Substitutions in a minibinder against a DUF6898 domain

The target is a DUF6898 domain-containing protein from Novispirillaceae.

Target sequence: MELVVGKACMVAPSSDEVLFEIRILGNSAQVSAIHVPTNTEVKVVCPAALPAALMQKAALRRLLWVLGRPKRP

Starting binder sequence: SDEDYDVRINADLGGLSEEAVRRGVREAVRMMRREGYSPRDYYMLIHARATLDGREKYVRILARLYPDRTIDVLRIDVYDEPPSYSIVVAQPLQ

Nothing here is measured in a lab: every structure is computed, and every effect is called from a prediction.

The first candidate makes the binder substitutions R60K and R75E; relative to the starting baseline, predicted binding is essentially unchanged. On the binder's third strand, K60 keeps the salt bridge to target E21. On the fourth, reversing the charge at 75 trades a salt bridge with target E41 for one with target K43. With opposite charges so close together on the target, gains and losses may cancel. The baseline stays.

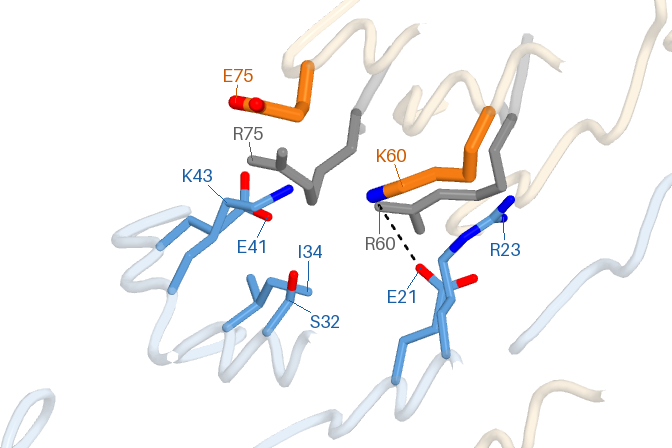
R60K and R75E near target E21, E41 and K43, with old side chains gray, new ones orange and target residues blue. Only one of the repeated predictions is pictured each time, with dashes for its possible hydrogen bonds; the text goes by what most predictions agree on, which may be fewer bonds.

Following L45F and A50V, the modelled complex is more stable. Both sit on the binder's second strand. F45 keeps the backbone hydrogen bond to target C9, but packs against target L19 instead of E21. V50 reaches target M1 and L3, where alanine made little contact. Either could help by covering more hydrophobic surface, and both enter the baseline.

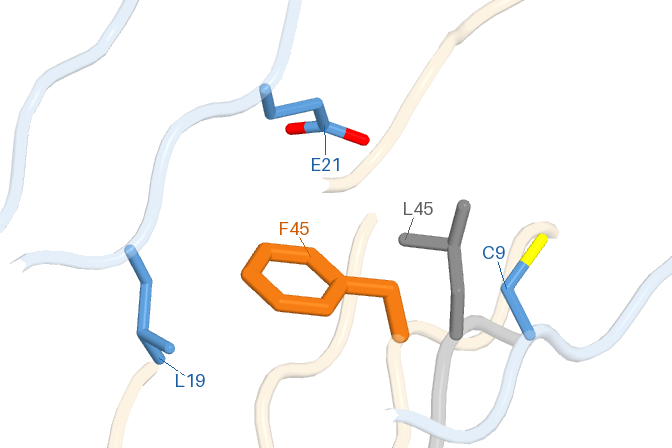
L45F beside target C9, L19 and E21.

What A48L and V50Y do is reduce predicted binding. L48 meets the same target L3 and V5 as alanine did. Y50 keeps target L3 but loses M1, as do binder L16, A20 and R23. The added bulk probably displaces the target's N-terminus, and the pair is dropped.

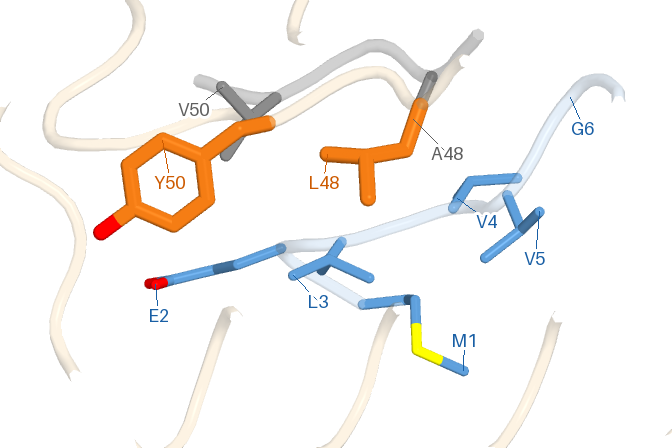
A48L and V50Y along target M1 to G6.

Once Y79R and Q91R are introduced, the binder is expected to bind more weakly. On the fourth strand, Y79 packs against target R23 and hydrogen-bonds to target K43; arginine loses that bond and sets a positive charge beside R23. On the sixth strand, R91 keeps its contacts with target V18 and F20 and adds a hydrogen bond to Q56. Repulsion at 79 is the likelier cost. Neither is kept.

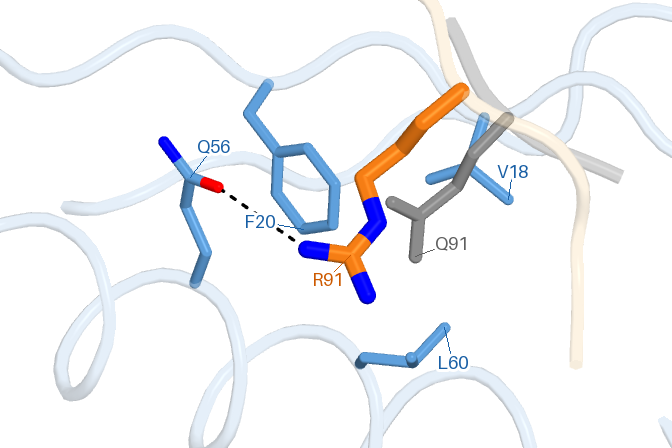
Q91R among target V18, F20, Q56 and L60.

Introducing P82E and P83E lowers predicted binding. In this binder loop, position 82 only grazes target L25 either way, while E83 adds a salt bridge to target R23. That looks favorable, but prolines restrict the backbone, and removing both may loosen the approach to the fifth strand. The prolines stay.

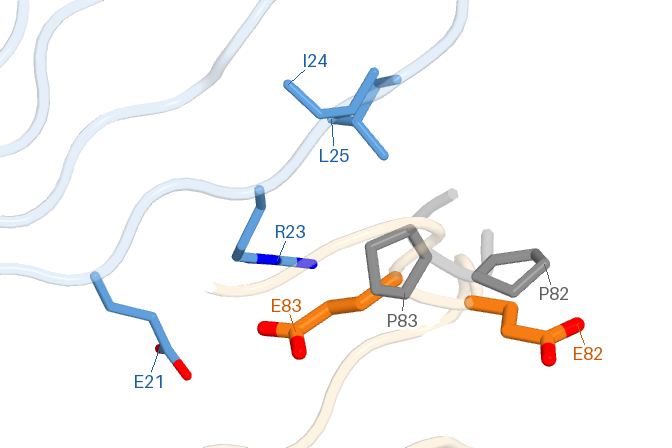
P82E and P83E near target R23, I24 and L25.

With R69G, R75A and S86R, predicted binding improves greatly over the baseline. Position 69 has no lasting contact before or after. A75 gives up arginine's salt bridge to target E41 and its contacts with I34 and N39, while binder Y43 gains contacts with those last two. R86, on the fifth strand, forms a backbone hydrogen bond with target I22, which serine only brushed. Room for Y43 and better strand pairing are both plausible causes. All three are carried forward.

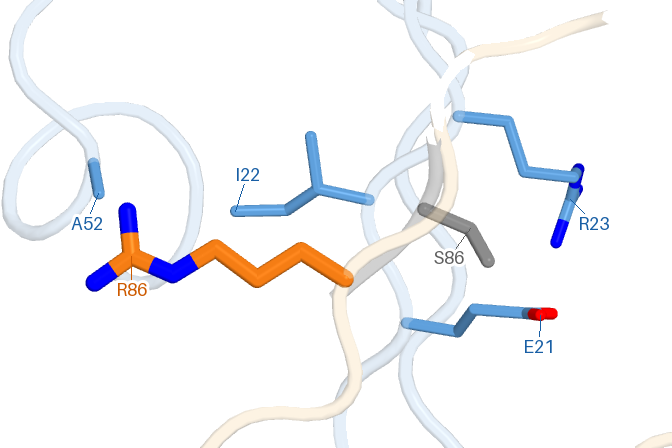
S86R beside target E21, I22, R23 and A52.

Following D77M and E81H, the computed complex is far less stable. D77, on the fourth strand, forms a salt bridge with target K43, whereas methionine merely rests against it. H81 adds a backbone hydrogen bond to target R23, but binder Y43 loses target I34 and N39. Removing two acids near a basic patch may be the problem. Both are discarded.

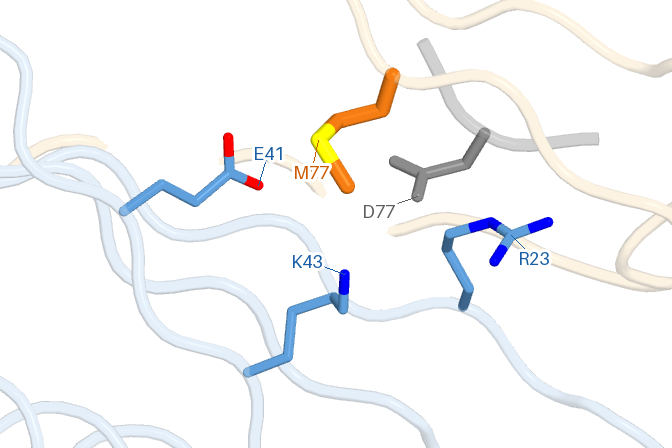
D77M near target R23, E41 and K43.

The effect of D2S and I87T is to boost predicted binding. Both lie in binder loops: position 2 never settles against the target, and position 87 only skims target F20 with either side chain. Neighboring binder V88 gains packing on target V11, but the contacts offer little explanation beyond that. Both join the baseline.

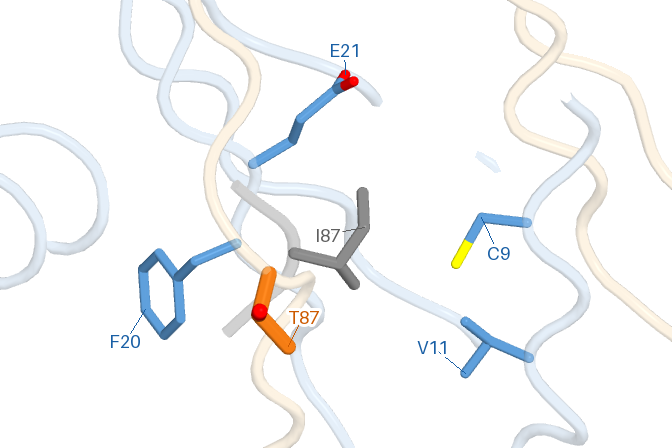
I87T near target C9, V11, F20 and E21.

With R64H and Y79M in place, the design becomes a weaker binder in the model. H64, on the third strand, keeps a hydrogen bond to target N39 but loses the one to the V36 backbone. By now Y79 hydrogen-bonds to target R23 and Q30 and packs on L25 and Q30. Methionine, with no hydroxyl or ring, makes only glancing contact. Either loss could matter, and the baseline stands.

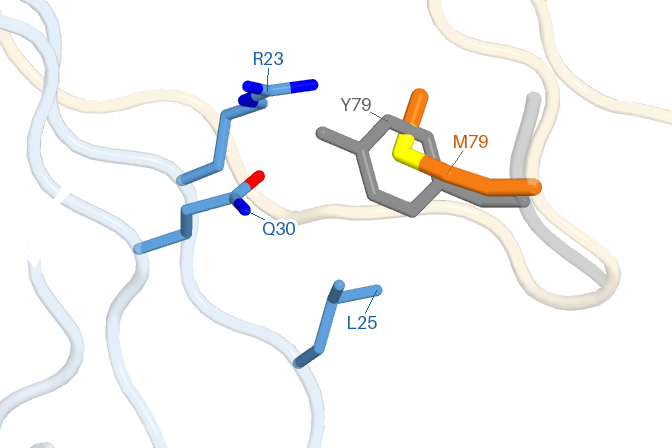
Y79M beside target R23, L25 and Q30.

Introducing S84P and Q91R sharply lowers predicted binding. S84, on the fifth strand, pairs with the backbone of target I24. Proline, which has no amide hydrogen to donate, still packs there but loses the hydrogen bond. R91 reproduces glutamine's contacts with target V18, F20 and Q56, so suspicion falls mainly on the proline. The candidate is set aside.

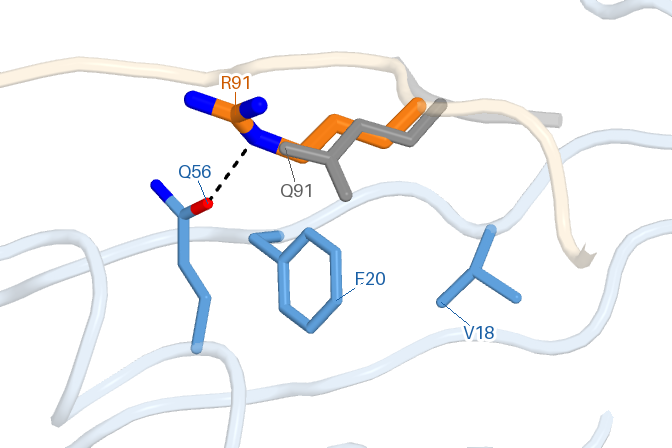
Q91R beside target V18, F20 and Q56.

For L74I, V88A and A90G, predicted binding deteriorates against the baseline. I74 touches target N39 just as leucine does. Loop residue A88 loses valine's packing on target V11 and E21, and takes over the backbone bond to F20 from binder V89. G90 gains a backbone bond to target V18, while binder F45 loses target L19. The smaller side chains may leave this region underpacked. None is retained.

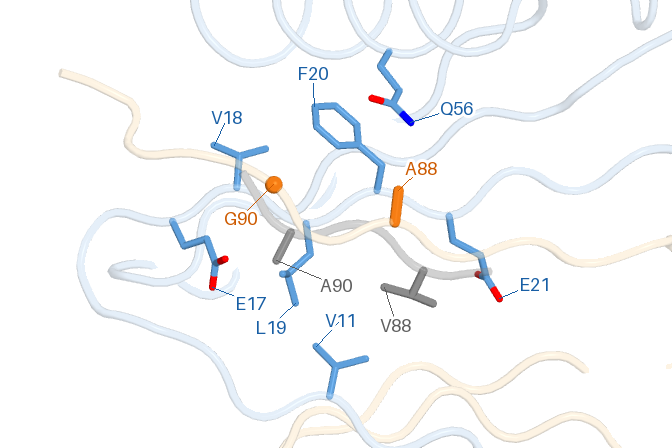
V88A and A90G near target V11, V18, L19, F20 and E21.

Following F45H, L52T and Q91P, the modelled complex is much less stable. H45 hydrogen-bonds to target E21 but gives up phenylalanine's packing on V11, L19 and I34. T52, further along the second strand, all but loses target M1. P91 loses every steady contact, including the backbone bond to target V18. Hydrophobic packing and strand pairing suffer together, so the blame cannot be divided. All three are rejected.

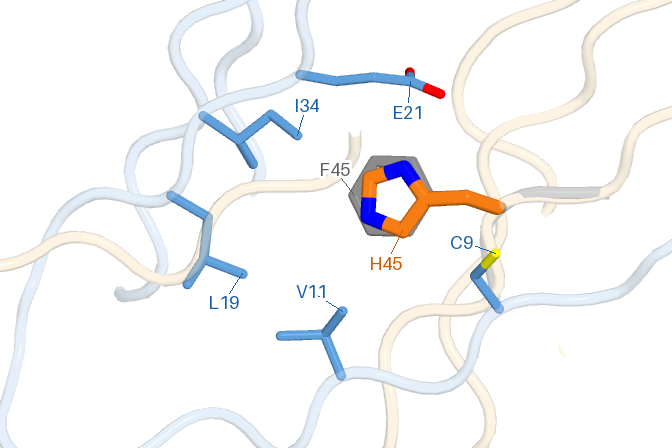
F45H among target C9, V11, L19, E21 and I34.

What S84A and Q91K do is leave predicted binding about as it was. A84 preserves the backbone bond and packing with target I24, and K91 preserves the contacts with target V18, F20 and Q56. Set beside the proline candidates, this suggests that an intact backbone bond matters more here than the exact side chain. The baseline is unchanged.

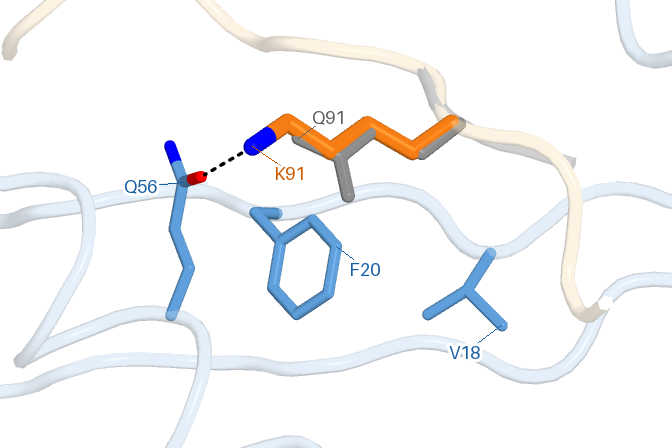
Q91K beside target V18, F20 and Q56.

Once R86L and V89R are introduced, expected binding is weaker. Both positions keep their backbone bonds, to target I22 and F20 respectively. In the current baseline, R86 also packs against target I22 and I24, while the shorter leucine reaches only I22. Arginine's length may therefore be useful, though replacing a strand-favoring valine could also cost something. Neither is carried forward.

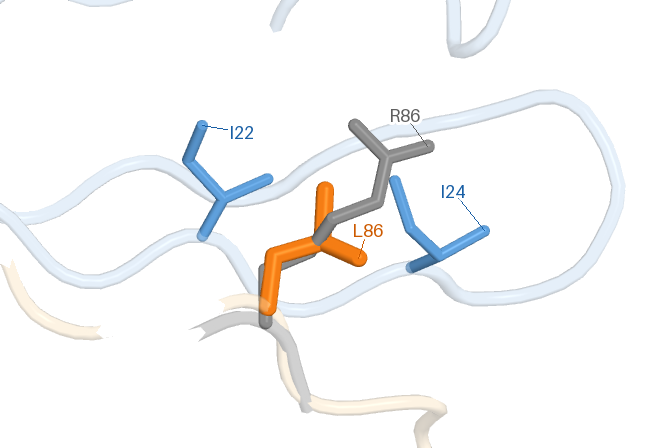
R86L beside target I22 and I24.

Introducing R23V and Y42Q leaves predicted binding roughly intact. Binder R23, in the first helix, loses its salt bridge to target E2 and its hydrogen bond to the M1 backbone. Q42, on the second strand, keeps target M10 but loses V11 and A12. These lost contacts appear dispensable, but with no gain the baseline stays.

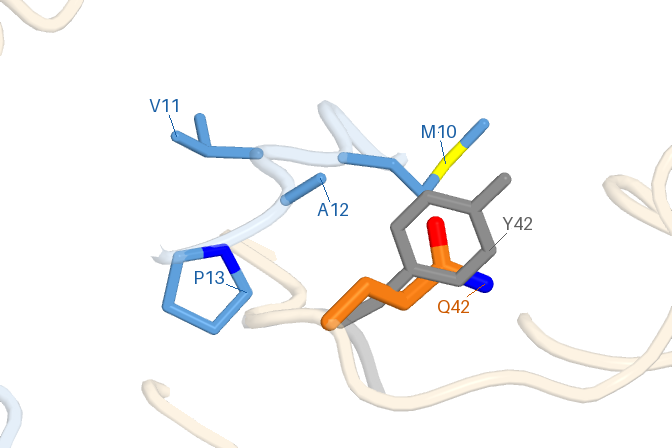
Y42Q near target M10, V11, A12 and P13.

With R40K and R60H, predicted binding falls far below the baseline. Loop position 40 has no steady contact either way. R60 now forms salt bridges with target E21 and E41 and a hydrogen bond to S32. Histidine, shorter and mostly neutral, hydrogen-bonds only to E21 and packs on E21 and R23. Given the earlier tolerance of lysine, a long, positive side chain seems to be what counts. The pair is dropped.

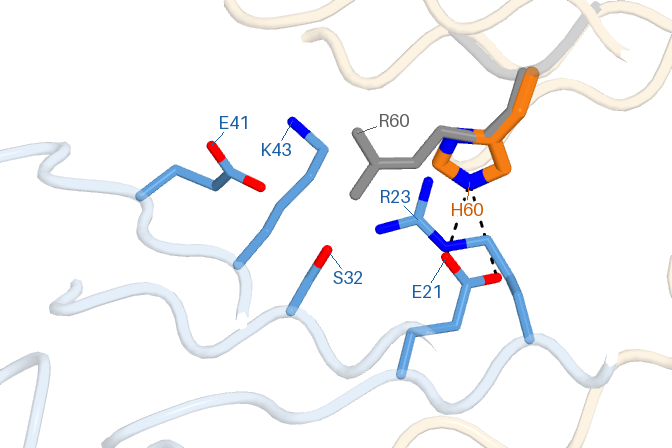
R60H among target E21, R23, S32, E41 and K43.

Following L16K and Y42R, the computed complex is less stable. Loop residue K16 keeps target M1 but loses L3. R42 keeps target A12 but loses M10, which the tolerated glutamine retained, along with V11. Both substitutions put charge against hydrophobic surface, and either may be responsible. Neither is kept.

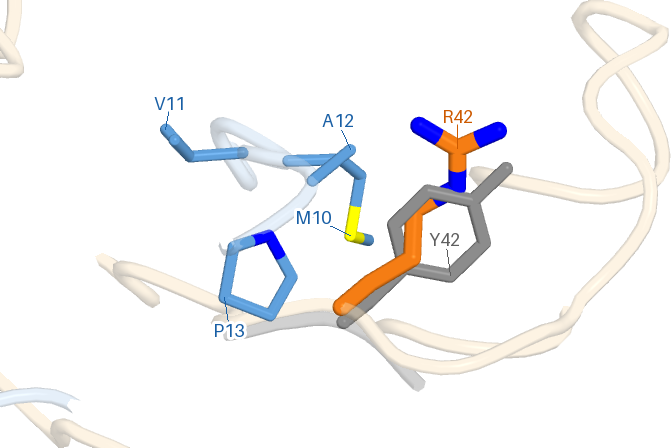
Y42R near target M10, V11, A12 and P13.

The best design is the baseline reached with the eighth candidate, carrying D2S, L45F, A50V, R69G, R75A, S86R and I87T. It is predicted to bind far better than the start, with a confidently modelled interface.

Final binder sequence: SSEDYDVRINADLGGLSEEAVRRGVREAVRMMRREGYSPRDYYMFIHARVTLDGREKYVRILARLYPDGTIDVLAIDVYDEPPSYRTVVAQPLQ

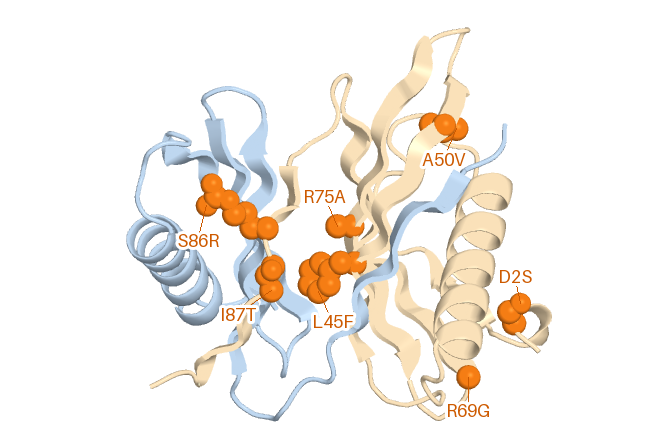
The final complex, with the target pale blue, the binder pale orange and side chains that differ from the start as orange spheres.

Against this target, the predictions favor two runs of backbone pairing: binder 43 to 49 along target V4 to V11, and binder 84 to 91 along target V18 to I24. Positions 84 and 91 accept some side-chain variation, but proline is best avoided at both. Around this framework they favor hydrophobic packing, with F45 over target V11, L19 and I34, Y43 beside it, V88 on target V11, and the long R86 across target I22 and I24. At the target's N-terminus, binder L16, A48, V50 and L52 suit nonpolar side chains of modest size.

On the charged patch, the predictions favor a long basic residue at binder 60 for target E21 and E41, an acid at 77 for target K43, and tyrosine at 79 for target R23 and Q30, with alanine fitting at 75. They disfavor extra bulk at 48 and 50, loss of the prolines at 82 and 83, and new charges against hydrophobic surface. Because the substitutions come in groups, these preferences are inferences, and none is proven for a single position.